# Changing a nanobody against ribonuclease VapC

The target was ribonuclease VapC from Gemmatimonadota.

Target sequence: MILVDTSIVIEFARKPTMPVARVVLSRKPAVCGIVLAELYTGVRTDAERTDLEATLRLFGHVPIAEPVWELTGRVSGAMARRGTKIKFQDAAIAATAIHVGLPLWTRDSHFTWVHAEFPELVLFDESDT

Starting nanobody, numbered sequentially rather than by an antibody scheme: QVQLVESGGGPVEAGGSLRLSCAASGRTSSIVVMAWFRQAPGKEREFLSVLNWSTGAASIADSVKGRFTMSRDPAKITVYLQMNGLKPEDTAVYYCAALSVTGPLGSDEPNFSLDWGQGTQVTVSS

This is the structural model for those sequences.
């Protein structure tokens, strides 16, 4: 199973590139509640909601367990001390991936900075499919 | 389940064009993704194209990019593969596939079903 961020879901919904489609057809992608909230924040119309919900049916759900919130604070704080500001949402996504032991699949290069500080965050390499 | 019927294959000369069709029937409301594959004799099945059924957005494999395009007709619950500039190496059986998902939104384990058509033969002569 692979945890995905908002960037991967949007890429599939707008134009399912062959790398993304190959993984979606062969692996079990999943989202956490932060990613769901980000996606629904972007919805402007009922048609967009319908399309999003159809796309989201392909994704499993990973709950954000209570211990993840402490780890989110540790990730966010460590990145801030290094001068590499990241969004709270990204810290929560990274902490979720670490806690559940899933690789994170993303187009956002900020997660390479998180990986450098927290090697337990494994980034999914789509070339490995 | 979803039943898929491919059509539009056949013999064609190199440089020619074909349009493949794949009509879906049965539990079609569960379809989320439609795809085209092909398999030449003695080779593994090759992934050619994919379409997000809800949005109609599609992508094509690099090996056939610029020559093949995928589209849909939602009223007919049908996808197409337009194949231009055909080459002898395009000779294969072409398969349509549908990925269906059932169960509630937000399931921990979505219930996936991947259904395949019987295939349609494309033979490109030099």
């Amino acid at each position: 199973m692979i945890l995905v961020d908002t960037s991967i879901v949007i890429e599939f919904a707008r134009k399912p590139t062959m790398p993304v489609a190959r993984v979606v057809l062969s692996r079990k992608p999943a989202v956490c509640g932060i990613v769901l909230a980000e996606l629904y924040t972007g919805v402007r119309t009922d048609a967009e909601r319908t399309d999003l919900e159809a796309t989201l049916r392909l994704f499993g759900h990973v709950p954000i367990a209570e211990p993840v919130w402490e780890l989110t604070g540790r990730v966010s704080g460590a990145m801030a001390r290094r001068g590499t500001k990241i969004k709270f949402q990204d810290a929560a996504i990274a902490a979720t991936a670490i806690h559940v032991g899933l690789p994170l699949w993303t187009r956002d290069s900020h997660f390479t900075w998180v990986h450098a500080e927290f090697p337990e965050l494994v980034l999914f390499d789509e070339s490995d499919t | 389940q979803v039943q898929l019927v491919e059509s539009g294959g056949g013999p064609v000369e190199a440089g020619g064009s074909l349009r493949l069709s794949c009509a879906a029937s049965g539990r079609t409301s569960s379809i989320v993704v439609m795809a085209w594959f092909r398999q030449a004799p003695g080779k593994e099945r090759e992934f050619l194209s994919v379409l997000n059924w809800s949005t109609g957005a599609a992508s094509i494999a690099d090996s056939v990019k610029g020559r093949f395009t995928m589209s849909r007709d939602p009223a007919k619950i049908t996808v197409y593969l337009q194949m231009n500039g055909l080459k002898p190496e395009d000779t294969a059986v072409y398969y349509c596939a549908a990925l269906s998902v059932t169960g509630p939104l937000g399931s921990d384990e979505p219930n996936f079903s991947l259904d395949w058509g019987q295939g349609t033969q494309v033979t490109v002569s030099s």

All structures and binding effects described here were predicted by computation, and none was measured.

## A57→W

The binder's A57, in CDR2, only grazed the target's A13 through P16. A57→W weakened predicted binding, so the starting design remained the incumbent.

The tryptophan lay against the target's R14 and K15. These flexible, charged side chains may have offered too little shelter for a large aromatic ring.

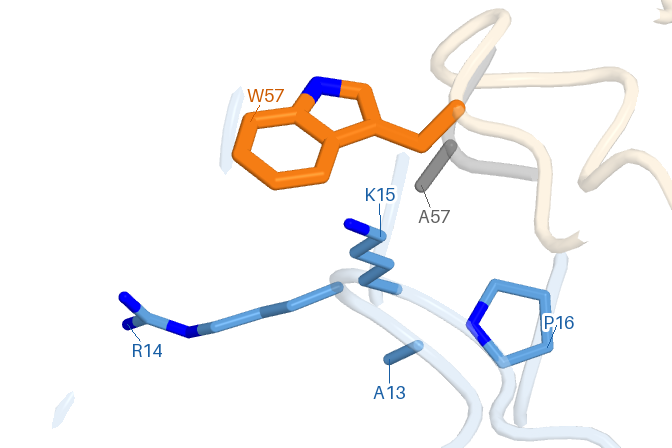
A57→W, with the old side chain in gray, the new one in orange, and the target's A13, R14, K15 and P16 in blue. Dashes in these pictures mark polar contacts in a single prediction; a bond that most other predictions lack is treated as absent in the text.

## S59→Q

S59, also in CDR2, hydrogen-bonded to the backbone of the target's P16 and rested against T17 and M18. S59→Q left the binder's modelled hold far looser than the incumbent's and was dropped.

The mutant could not be placed reliably on the target, so its contacts were unknown. Glutamine may simply have been too long for a spot where serine reached the backbone at close range.

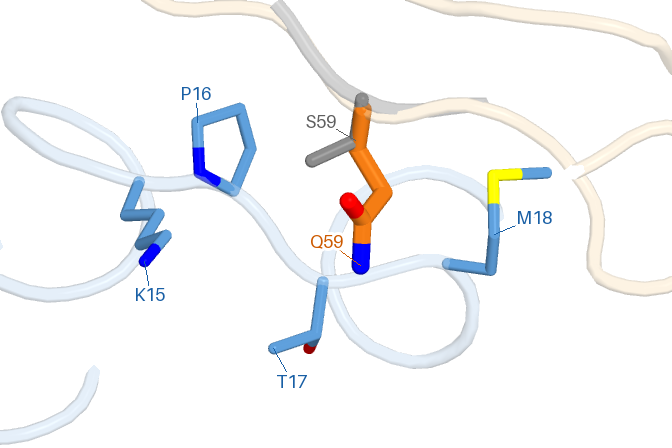
S59→Q beside the target's K15, P16, T17 and M18.

## D108→P

In CDR3, D108 brushed the target's G60 and H61. In the prediction, D108→P seemed to help binding, and this mutant became the incumbent.

Proline made the same faint contacts, while the binder's P110 gained one with the target's F59. Proline restricts the backbone and may have adjusted the loop, though its own contacts did not explain the gain.

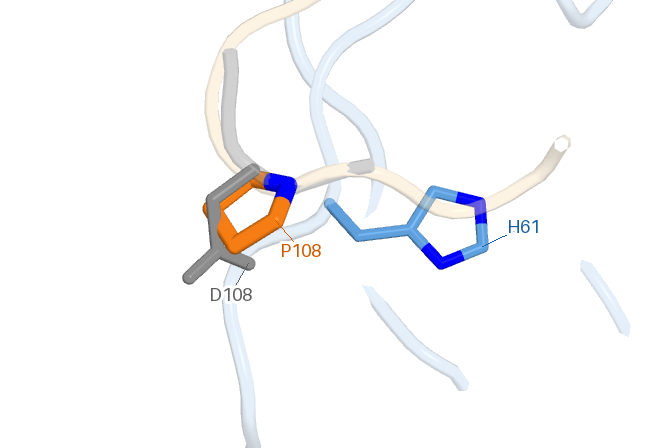
D108→P near the target's H61.

## S107→T

The backbone of CDR3's S107 hydrogen-bonded to the backbone of the target's H61. S107→T had essentially no effect on predicted binding and was not kept.

Threonine preserved that bond. Because it joined main-chain atoms, an extra methyl group on the side chain probably mattered little.

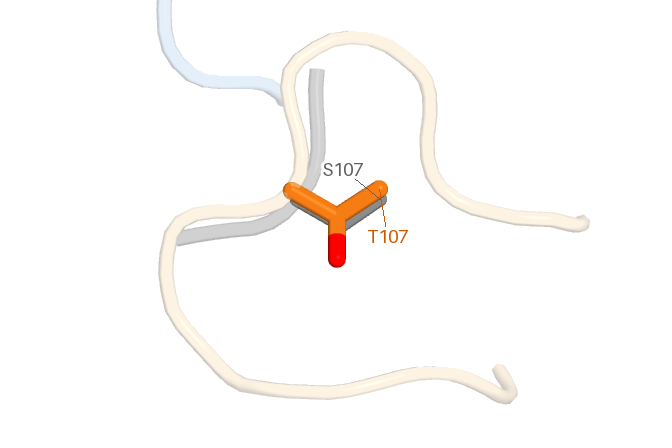
S107→T, with no target residue near enough to be drawn.

## F112→W

In the incumbent, CDR3's F112 leaned on the target's K28. F112→W tightened the computed hold and was carried forward alongside P108.

Tryptophan touched the target's K28, P29 and L58 and hydrogen-bonded to the L58 backbone. Elsewhere, the binder's F37 met the target's L25, while its V32 lost touch with L58. The likely advantage was a broader ring bearing an NH donor, which phenylalanine lacks.

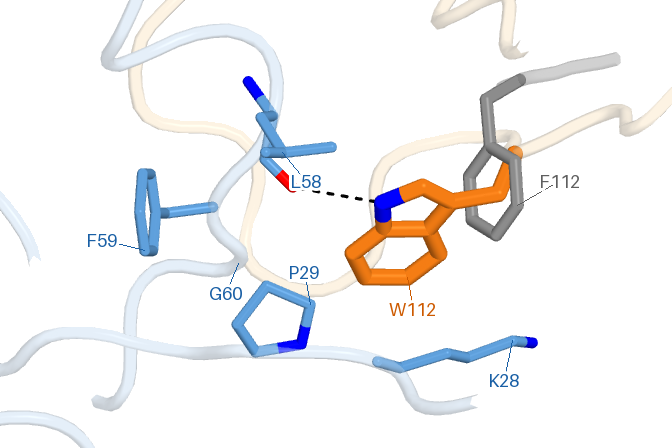
F112→W among the target's K28, P29, L58, F59 and G60.

## A57→R

The binder's A57 still sat at the fringe of the target's R14, K15 and P16. A57→R looked neutral for predicted binding, and the incumbent stood.

Arginine only skimmed the target's R14 and P16. Its flexible chain could presumably keep clear of the nearby positive charges, at little cost or benefit.

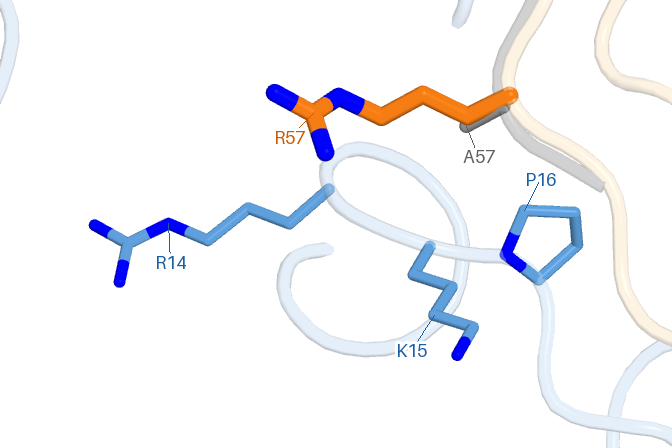
A57→R beside the target's R14, K15 and P16.

## N52→R

CDR2's N52 rested against the target's P16. N52→R made no real difference to modelled binding and was set aside.

Arginine contacted the target's A13 and P16, formed a salt bridge with its D51 and hydrogen-bonded to its T55. Contacts also appeared elsewhere, although the binder's F37 lost the target's L25. The cost of ordering and partly burying a long, charged side chain may have cancelled the gains.

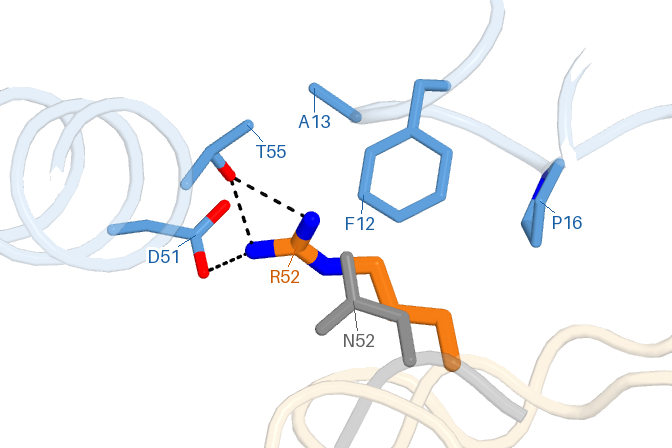
N52→R with the target's F12, A13, P16, D51 and T55.

## A57→R and G103→S

The binder's A57 lightly touched the target's R14 through P16, while G103 in CDR3 had no consistent partner. Together, A57→R and G103→S left the predicted hold tighter, and both joined the incumbent.

The new arginine settled against the target's R14 and K15, and the serine grazed the target's own R57. The binder's V32 and S54 gained packing with the target's L58 and D51, respectively. Since A57→R alone had been neutral, the serine appeared to matter, perhaps by making CDR3 less flexible. Whether it needed the arginine was not tested.

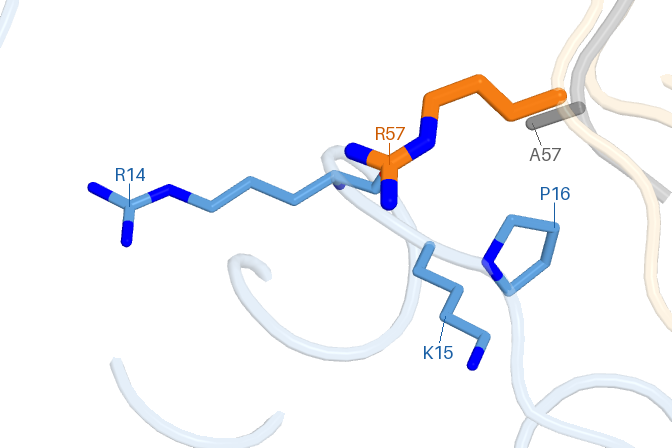
A57→R in the double mutant, with the target's R14, K15 and P16.

## P108→D

The binder's P108 made glancing contact with the target's M1, G60 and H61. Reverting it with P108→D seemed binding-neutral in the prediction, so proline stayed.

Aspartate brushed the same residues. Proline's earlier advantage did not show here, perhaps because the intervening changes had already steadied the loop.

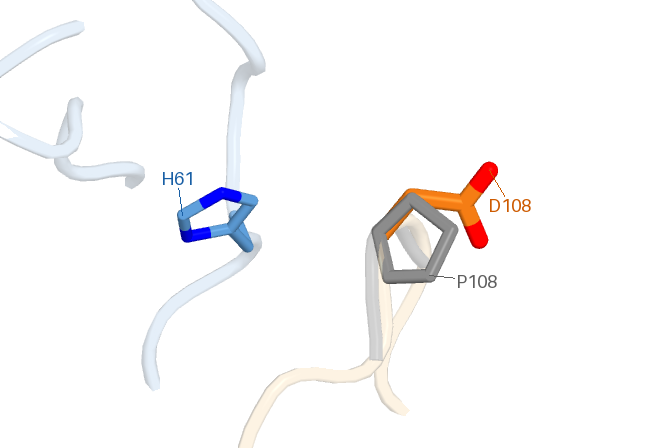
P108→D near the target's H61.

## P108→E

The same proline, at the edge of the target's M1, G60 and H61, next became glutamate. P108→E had no appreciable effect on computed binding and was not adopted.

The longer side chain reached the target's P63, but that contact was probably too peripheral to count for much.

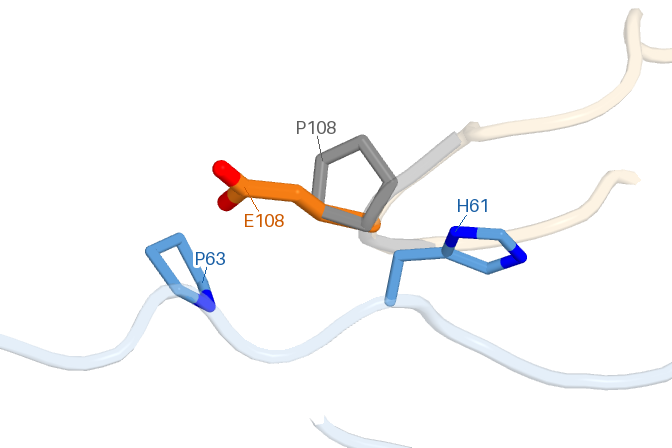
P108→E with the target's H61 and P63.

## S54→T and V101→D

CDR2's S54 lay against the target's D51 and hydrogen-bonded to it. CDR3's V101 nestled against the target's R57 and L58, bonding to that arginine through its own backbone. S54→T with V101→D left the modelled hold far looser, and neither change was kept.

T54 traded the target's D51 for A54, while D101 retained only a faint contact with the target's R57. The binder's N52 also lost the hydrogen bond it made to the target's T55 in the incumbent. Both the broken polar contacts and a charge beside the target's hydrophobic L58 could have contributed.

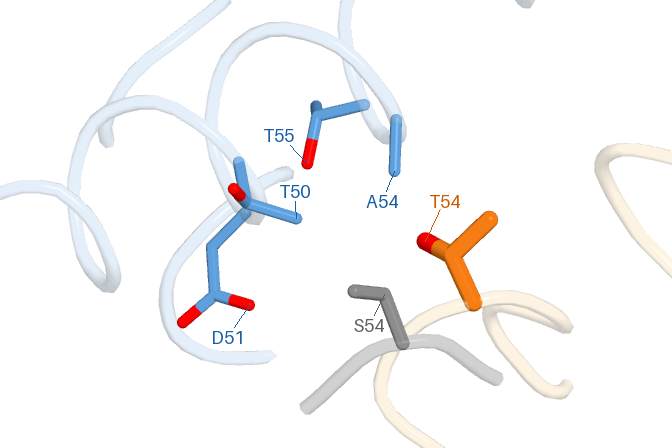
S54→T with the target's T50, D51, A54 and T55.

## V33→Y and L114→F

V33 in CDR1 sat against the target's F12, and L114 in CDR3 just reached its L25. As modelled, V33→Y with L114→F seemed to hurt binding badly, so the incumbent stayed.

Tyrosine hydrogen-bonded to the target's T55 and touched L58, while phenylalanine met its A21 and L25. But the binder shifted, and its V32, F37 and F47 lost the target's L58, L25 and A21, respectively. One or both rings were probably too bulky for the existing fit.

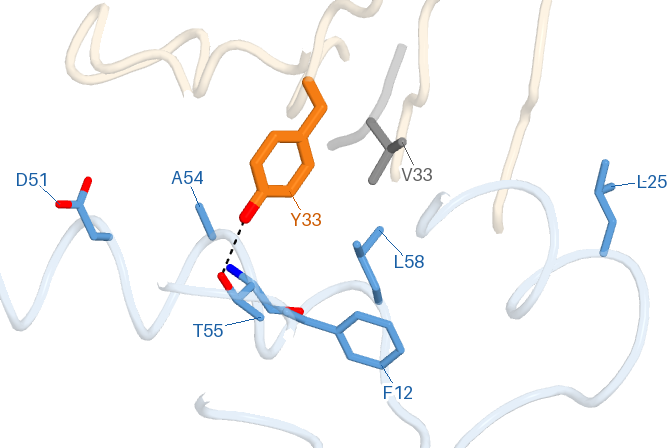
V33→Y among the target's F12, L25, D51, A54, T55 and L58.

## S54→T and P108→R

The binder's S54 was hydrogen-bonded to the target's D51, and P108 skirted the target's M1, G60 and H61. S54→T with P108→R weakened predicted binding, and the pair was discarded.

Arginine reached the target's P63. Threonine again swapped the target's D51 for A54, and the binder's N52 again lost its bond to the target's T55. That repeat cast suspicion on threonine's extra methyl group, although S54→T was never tried alone.

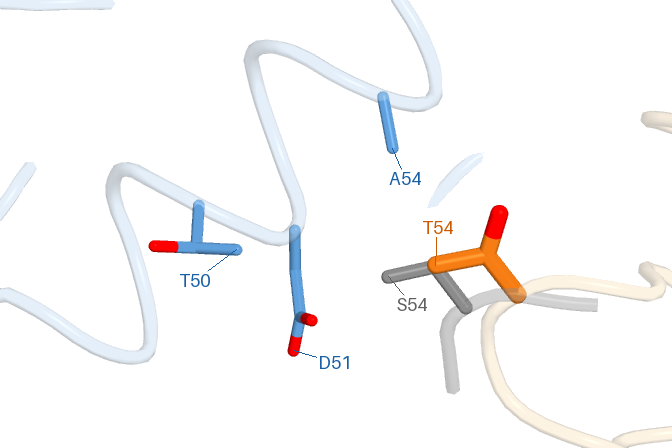
S54→T beside the target's T50, D51 and A54.

## N52→D

The binder's N52 touched the target's P16 and hydrogen-bonded to its T55. N52→D left the expected hold much looser than the incumbent's and was rejected.

Aspartate kept the P16 contact but lost the hydrogen bond, and the binder's S54 let go of the target's D51. Repulsion from D51 was a likely cause, consistent with neutral asparagine and positive arginine both being tolerated here.

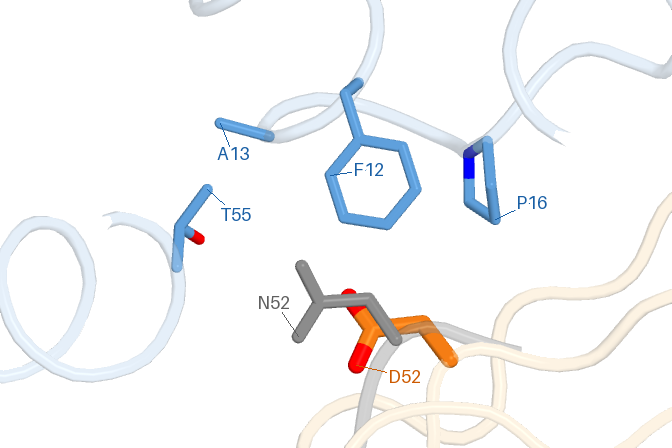
N52→D with the target's F12, A13, P16 and T55.

## T55→R and T102→W

The binder's own T55, in CDR2, rested on the target's D51, while T102 in CDR3 grazed the target's R57. In the prediction, T55→R with T102→W seemed to hurt binding severely, and the incumbent held.

Arginine formed a salt bridge with D51, while tryptophan found no lasting partner. The binder lost N52's bond to the target's T55, S54's packing against D51, and R57's contact with K15. Crowding in CDR2 or an awkward ring in CDR3 might have been responsible, but the pair could not be separated.

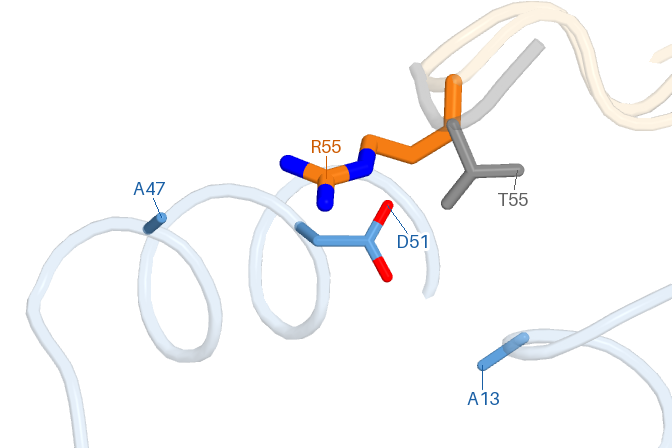
T55→R with the target's A13, A47 and D51.

## The resulting design

The best design carried A57→R, G103→S, D108→P and F112→W. It was predicted to bind far better than the start, with a confidently modelled interface.

Final sequence: QVQLVESGGGPVEAGGSLRLSCAASGRTSSIVVMAWFRQAPGKEREFLSVLNWSTGRASIADSVKGRFTMSRDPAKITVYLQMNGLKPEDTAVYYCAALSVTSPLGSPEPNWSLDWGQGTQVTVSS

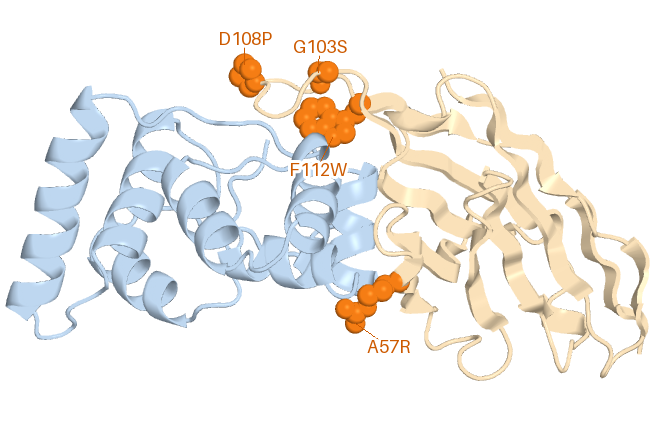
The whole final complex, with the target in pale blue, the binder in pale orange, and side chains that differ from the start as orange spheres.

## What VapC wanted from a binder

The predictions favored a snug hydrophobic center. The binder's V32, L99 and V101 gathered around the target's L58, and V33 met its F12. Framework residues F37 and F47, with CDR2's V50, covered the target's P16, M18, A21 and L25. Tryptophan suited binder position 112, where it could both pack and hydrogen-bond to the target's backbone.

In CDR2, they favored compact, uncharged polar side chains: asparagine at 52 for the target's T55, serine at 54 for its D51, and serine at 59 for its P16 backbone. Binder positions 107 and 108 were more forgiving, and serine at 103 helped when paired with arginine at 57.

They argued against aspartate at binder position 52, tryptophan at 57 and glutamine at 59. Paired changes also warned, without singling out either member, against S54→T with V101→D or P108→R, V33→Y with L114→F, and T55→R with T102→W. New contacts, even salt bridges, did not by themselves improve predicted binding, and mutants that broke CDR2's hydrogen bonds to the target's D51 or T55 in the final incumbent consistently fared worse.